Side-chain swaps in a nanobody designed against a NIPSNAP family protein

The starting design is a 114-residue nanobody, modelled against a helix and strand surface of a NIPSNAP family protein from Paraburkholderia. All structures and changes in binding here are computed predictions, not measurements.

Target sequence: MIYELRQYTPNPEKESIMRERFLKTLPLFEKHGLTLVFATNPVEDPRQLWYVLSFESEPARVAAWAAFLADPEWLEIKKQSEVGGPVLQEIKKSILAGDSAVAEALAASK

Starting nanobody: QVQLQESGGGLVQAGGSLRLSCAASGSTSNIDYMGWYRQAPGKQREFVAISVETATSYAGSVKGRFTISRDNAKNTVYLQMNSLEPEDTAVYYCNVNAHYRDYWGQGTQVTVSA

Predicted starting complex, target first:
């Protein structure tokens, strides 16, 4: 199990467009195996969007992204959202290992 | 900043082959994906192929005929185009996503004659 944390910073005045686009992409994430675990906004900067995806493996992760990025529906959504310029100023990405000794210990406790 | 240099376009007979290249230079340490798009006269730019690390995806119209590959040491993406058809005639654009931004080449002309 591999997790990917993504932290989006929108360009000025693009916050609503970023959120609207993200909501439109969720069915495409599901279609291509990008499983959303949760999405939230950091308290200290609620303009940002933070979300976590899960994948069975690193090969599955890169295959899912390649399929999603090639989807004509996504390409149209991105094109329409960026008519007034780029939506995102920054994306921070962290690839996180699956299970840990902590997770196994927590599952075993009573 | 990322700069893109495309090459390999030209005139070819139907059934022939071409290999396009796109070299990325500048701030290339954070390349996320690389790909190819094309635009025929009077039409919108359309997706051709994308590479995300070792994974690839293709438009249905080119699958089985075109192959995208990468040389990560040179930050270069290739498009091997086989069994070319007149309908493949277009300006081909390199696309690189780096530092969370899309960069586009100026395009290279591919012309396939009957």
């Amino acid at each position: 199990m591999i997790y990917e944390l993504r932290q989006y910073t929108p360009n000025p005045e693009k916050e609503s467009i970023m959120r609207e686009r993200f909501l439109k992409t969720l069915p495409l994430f599901e279609k291509h195996g990008l499983t959303l675990v949760f999405a939230t906004n950091p308290v200290e900067d609620p303009r940002q969007l933070w979300y976590v995806l899960s994948f069975e493996s690193e090969p599955a992760r890169v295959a899912a992204w390649a399929a999603f990025l090639a989807d004509p529906e996504w390409l149209e959504i991105k094109k329409q959202s960026e008519v007034g310029g780029p939506v995102l100023q920054e994306i921070k990405k962290s690839i996180l290992a699956g299970d840990s000794a902590v997770a196994e210990a927590l599952a075993a406790s009573k | 900043q990322v700069q893109l240099q495309e090459s390999g376009g030209g005139l070819v007979q139907a059934g022939g082959s071409l290999r396009l290249s796109c070299a990325a230079s500048g701030s290339t340490s954070n390349i996320d994906y690389m790909g190819w798009y094309r635009q025929a006269p009077g039409k919108q730019r359309e997706f051709v192929a994308i590479s995300v690390e070792t994974a690839t995806s293709y438009a249905g119209s080119v699958k089985g005929r075109f192959t995208i590959s990468r040389d990560n040491a040179k930050n270069t993406v290739y498009l091997q185009m086989n069994s070319l058809e007149p309908e493949d005639t277009a300006v081909y654009y390199c696309n690189v996503n780096a530092h969370y931004r899309d960069y586009w080449g100026q395009g290279t002309q591919v012309t396939v004659s009957a």

Residues are numbered sequentially along each chain, not by an antibody scheme. The binder's CDR2 lies along the target helix running through V62, A66 and L69. Y33 in CDR1 also rests on target L69, while framework residues Y37 and F47 meet target L75. In CDR3, Y100 lies against the target strand at E90 and I91. Salt bridges join binder D32 to target K93 and binder D102 to target K78. Each mutant is made from, and compared with, the best design so far.

Does A55->G compromise binding?

Prediction: Yes, severely. Binder A55, in CDR2, packs against target V62 and A63, and with glycine the model cannot place the binder reliably. Losing the methyl group probably removes a close fit against the helix and makes the loop more flexible. Alanine stays.

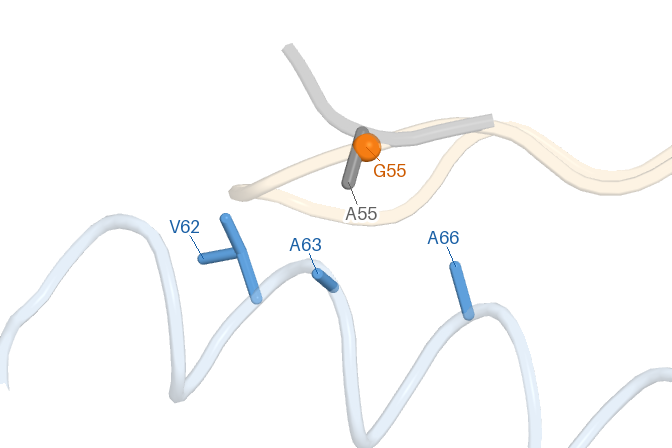
A55->G, overlaid on the earlier pose, near target V62, A63 and A66, with the old side chain gray, the new one orange and target residues blue. Throughout, dashed lines are the polar contacts of just the one model drawn; the text goes by what most predictions agree on, which may be fewer bonds.

Does Y33->M tighten or loosen the complex with the target?

Prediction: It loosens the complex greatly. The binder's Y33 ring rests on target L69, whereas the methionine mutant has no dependable pose. Methionine is also hydrophobic, but a flexible chain may be a poor substitute for a flat ring with a hydroxyl. The swap is dropped.

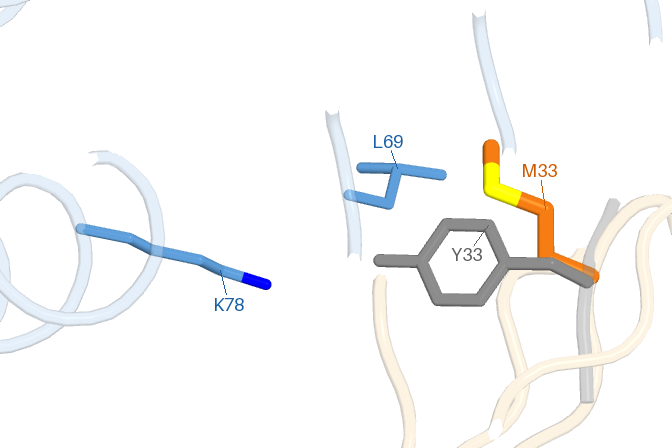
Y33->M beside target L69 and K78.

Does Y100->F make the binder–target association less stable?

Prediction: No, stability is about the same. Binder Y100 packs against target E90 and I91 and hydrogen-bonds to the I91 backbone. Phenylalanine keeps only the I91 packing, which suggests the other contacts add little in this design. With nothing gained, tyrosine stays.

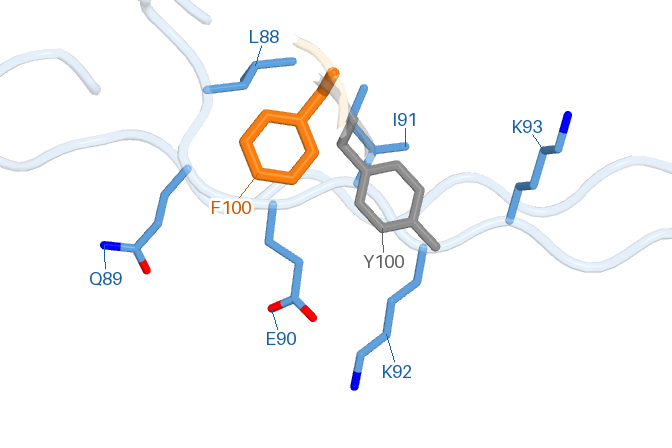
Y100->F alongside target residues L88 through K93.

Could N97->Y give the binder a tighter hold on the target?

Prediction: Yes, a tighter hold. Binder N97, in CDR3, has no consistent partner, while the longer tyrosine just reaches target K78 and I91. Binder R101 also settles against target P86, although binder V52 loses target W65 and binder S57 loses its hydrogen bond to the A66 backbone. The gain may reflect a shift in how the binder sits as much as the ring's own light contacts. This mutant becomes the best design so far.

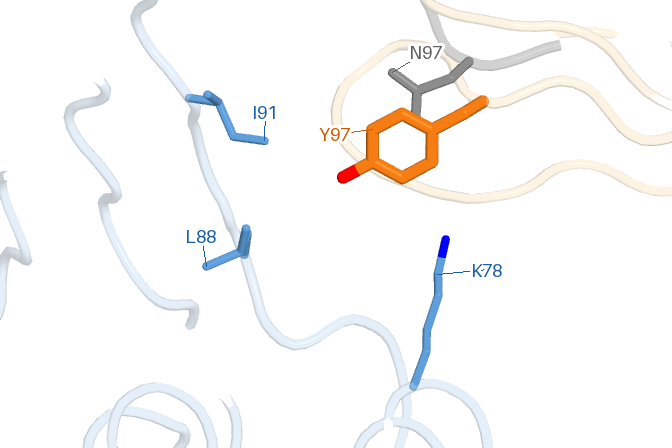
N97->Y near target K78, L88 and I91.

Is binding compromised by I50->R?

Prediction: Yes, badly. Binder I50, at the start of CDR2, sits against target L69, and arginine leaves the model without a convincing complex. A long, charged side chain is probably hard to accommodate against this nonpolar patch. Isoleucine stays.

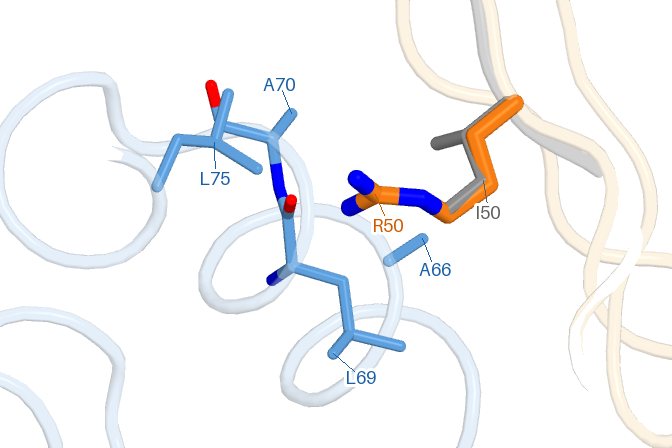
I50->R, overlaid on the earlier pose, near target A66, L69, A70 and L75.

In the model, do T56->F and H99->N together tighten or loosen the complex?

Prediction: They tighten it. Binder position 56, in CDR2, only grazes target A66 with either side chain, and position 99, in CDR3, has no lasting contact before or after. Binder S57, however, gains hydrogen bonds to the backbone of target A66 and A67. The effect may be indirect, through loop shape, and neither swap can be credited alone. Both are carried forward.

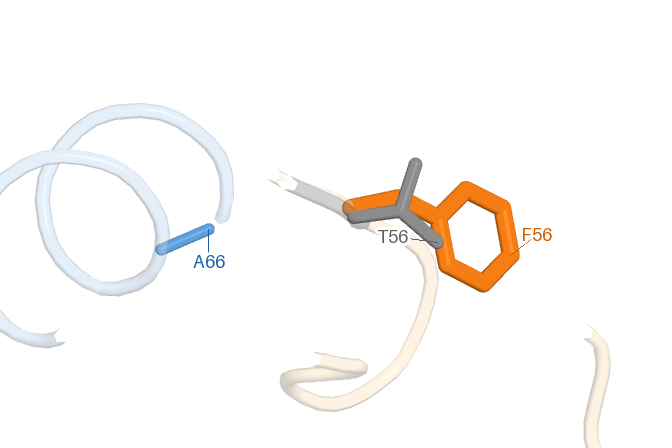
T56->F, one of the paired swaps, beside target A66.

Does V52->L make the association less stable?

Prediction: Yes, much less stable. In the best design so far, CDR2 residue V52 packs against target W65, A66 and L69. Leucine keeps the first two but loses L69, and binder S57 loses its hydrogen bond to the A67 backbone. The extra length may nudge the loop out of its fit with the helix. Valine stays.

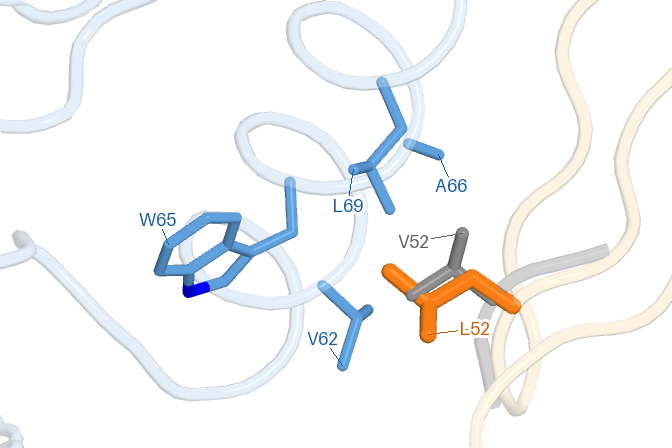
V52->L among target V62, W65, A66 and L69.

Could Y97->F give the binder a firmer grip?

Prediction: No, the grip is looser. Binder Y97 lightly touches target K78 and I91, while phenylalanine packs against I91 alone. The hydroxyl is the only difference, so a polar tip may suit the space beside the lysine, although no hydrogen bond appears there. Tyrosine is kept.

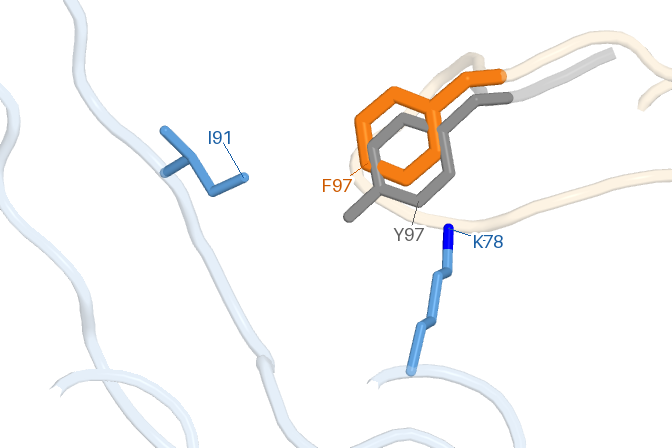
Y97->F near target K78 and I91.

Do Y33->F and S57->R together compromise binding?

Prediction: Yes, heavily. At this stage binder Y33 packs on target L69 and hydrogen-bonds to K78, while binder S57 lies against A66 and bonds to the backbone of A66 and A67. The mutant has no trustworthy pose. Phenylalanine lacks the hydroxyl, and arginine may be too large so close to the helix, but their effects cannot be separated. Neither is kept.

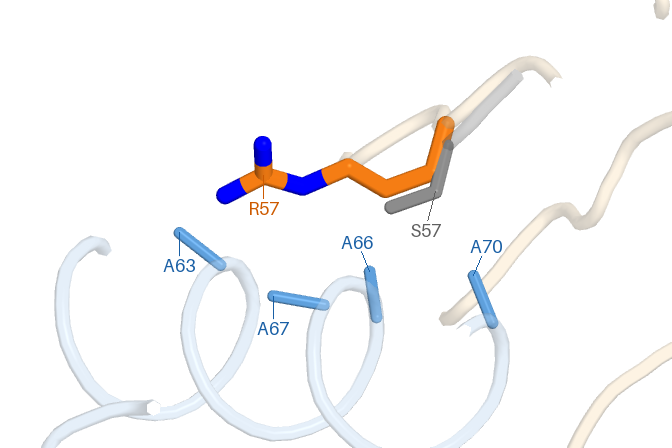
S57->R, one of the paired swaps, near target A63, A66, A67 and A70.

Does T54->F tighten or loosen the modelled complex?

Prediction: It loosens it considerably. Binder T54, in CDR2, only brushes target V62, whereas phenylalanine packs against both E58 and V62. These added contacts do not explain the loss, though a bulky ring might distort the turn or sit poorly beside the acidic E58. Threonine stays.

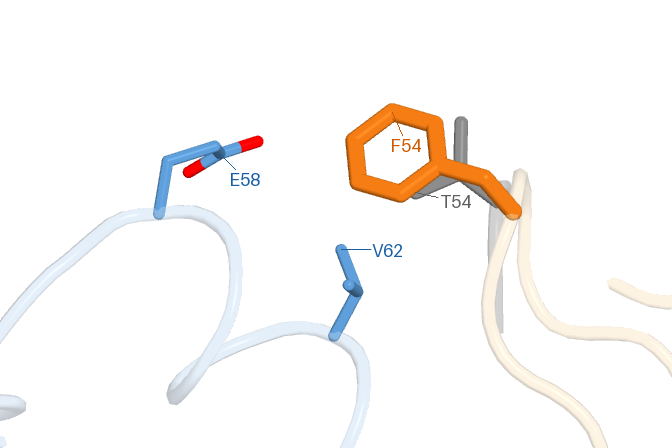
T54->F beside target E58 and V62.

With Y97, F56 and N99 in place, does Y100->F make the association less stable?

Prediction: No, stability is again similar. Either ring at binder position 100 packs along target Q89, E90 and I91, so the hydroxyl seems dispensable here. The best design so far keeps its tyrosine.

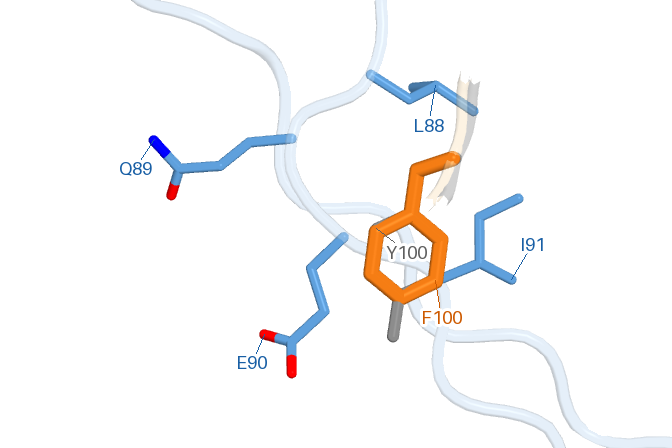
Y100->F alongside target L88, Q89, E90 and I91.

Could I50->V give the binder a tighter hold?

Prediction: No, a looser hold. Valine at binder position 50 still meets target L69, and binder V52 gains a contact with V62, but framework Y37 loses target L75. Taken with the arginine mutant, this suggests the site needs both isoleucine's nonpolar character and its size. The swap is dropped.

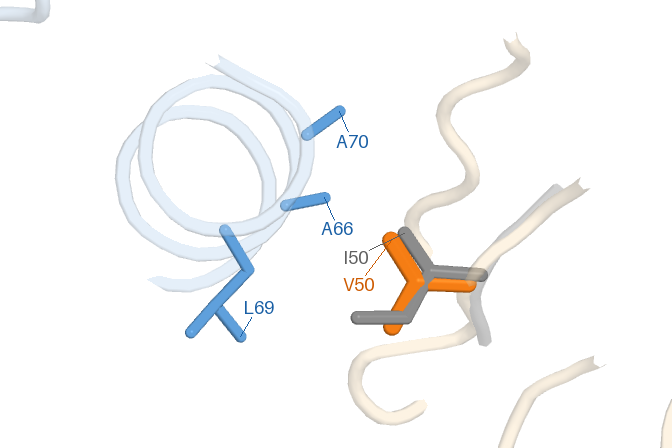
I50->V near target A66, L69 and A70.

Does D32->W compromise binding?

Prediction: It doesn't; it strengthens it. Binder D32, in CDR1, forms a salt bridge with target K93. Tryptophan gives that up and packs against target W65 and L69, while binder S57 loses its hydrogen bond to the A67 backbone. Covering hydrophobic surface with a broad ring is probably worth more than a charge pair that competes with water. This mutant becomes the best design so far.

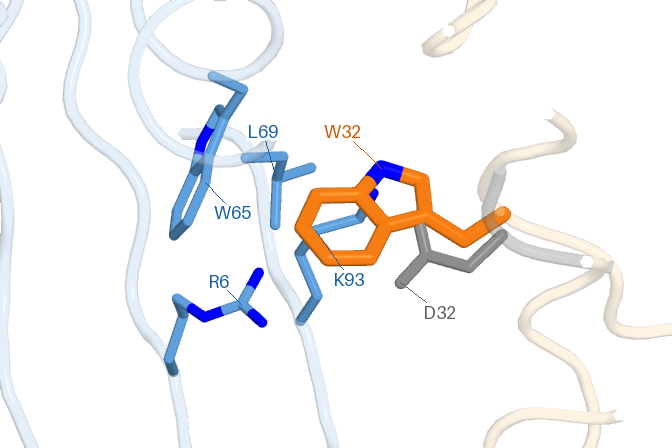
D32->W among target R6, W65, L69 and K93.

Do Y100->N and R101->A together tighten or loosen the modelled complex?

Prediction: They loosen it. Binder Y100 packs along target Q89, E90 and I91, and binder R101 rests on P86. Asparagine keeps the E90 contact and hydrogen-bonds to the backbone of Q89 and I91, but alanine has no steady partner. The new bonds apparently cannot repay the lost packing, though either swap could be responsible. Both are dropped.

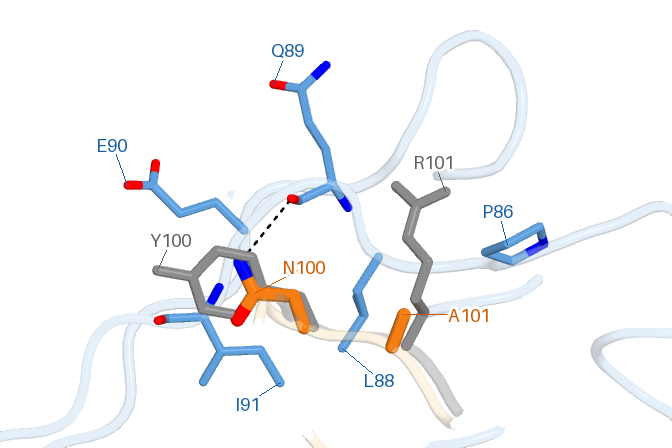
Y100->N and R101->A near target P86, L88, Q89, E90 and I91.

Does Y97->R make the association less stable?

Prediction: Yes, far less stable. Binder Y97 makes glancing contact with target K78 and I91, and with arginine the model finds no reliable arrangement. A positive charge may be repelled by K78, and arginine has no ring to set beside I91. Tyrosine stays.

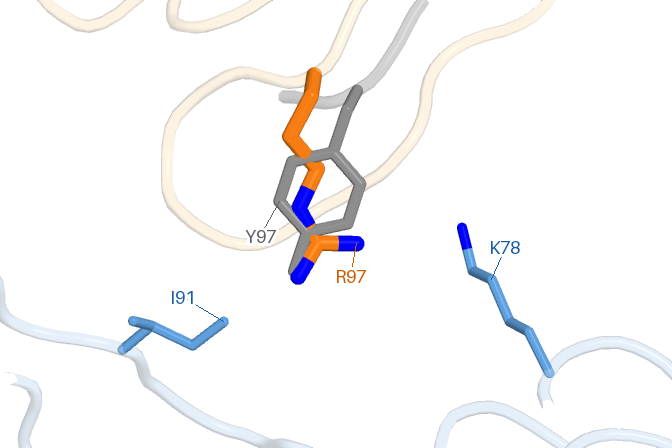
Y97->R near target K78 and I91.

Could A55->L and S57->L together give the binder a tighter hold?

Prediction: No, a far looser one. Binder A55 and S57 sit against target V62 and A66 respectively, and the double mutant cannot be placed with confidence. Two leucines may be too bulky where CDR2 runs so close to the helix, though neither is tested alone. Neither is kept.

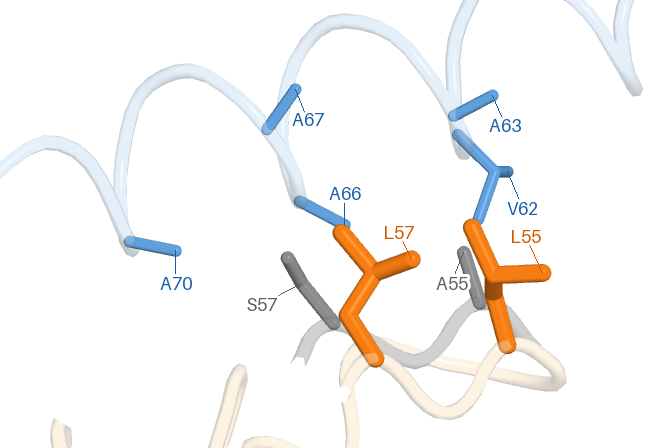
A55->L and S57->L along target V62, A63, A66, A67 and A70.

The best design overall carries D32->W, T56->F, N97->Y and H99->N. It is predicted to bind far better than the starting design, and its interface is modelled with confidence.

Final nanobody: QVQLQESGGGLVQAGGSLRLSCAASGSTSNIWYMGWYRQAPGKQREFVAISVETAFSYAGSVKGRFTISRDNAKNTVYLQMNSLEPEDTAVYYCNVYANYRDYWGQGTQVTVSA

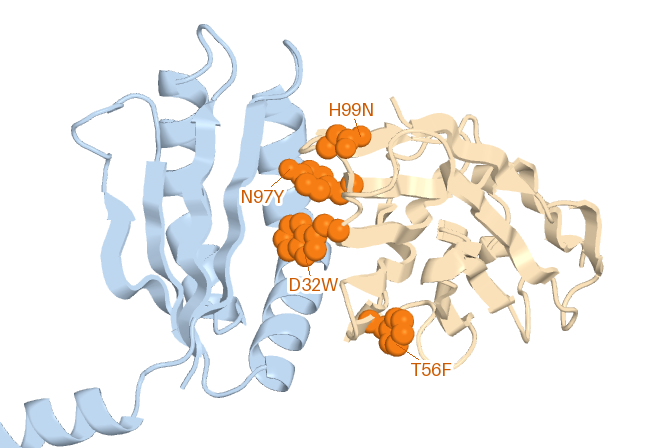
The whole final complex, with the target pale blue, the binder pale orange and side chains that differ from the start as orange spheres.

For this target, the predictions favor close nonpolar packing on the helix around V62, W65, A66 and L69. On the binder, that means tryptophan at 32, tyrosine at 33, isoleucine at 50 and valine at 52, with small residues such as T54, A55 and S57 nearby. F56 and N99 are favored as a pair, for reasons that remain unclear.

In CDR3, the predictions favor tyrosine at 97, near target K78 and I91, and accept tyrosine or phenylalanine at 100, along the strand from Q89 to I91. The final model also has binder R101 on target P86, Y37 on L75 and F47 on A70, with salt bridges from binder E53 to target R61 and K93 and from binder D102 to target K78. None of these residues is tested on its own.

The predictions argue against arginine at binder positions 50 and 97, methionine at 33, glycine at 55, a smaller side chain at 50, and extra bulk at 52, at 54, or at 55 and 57 together.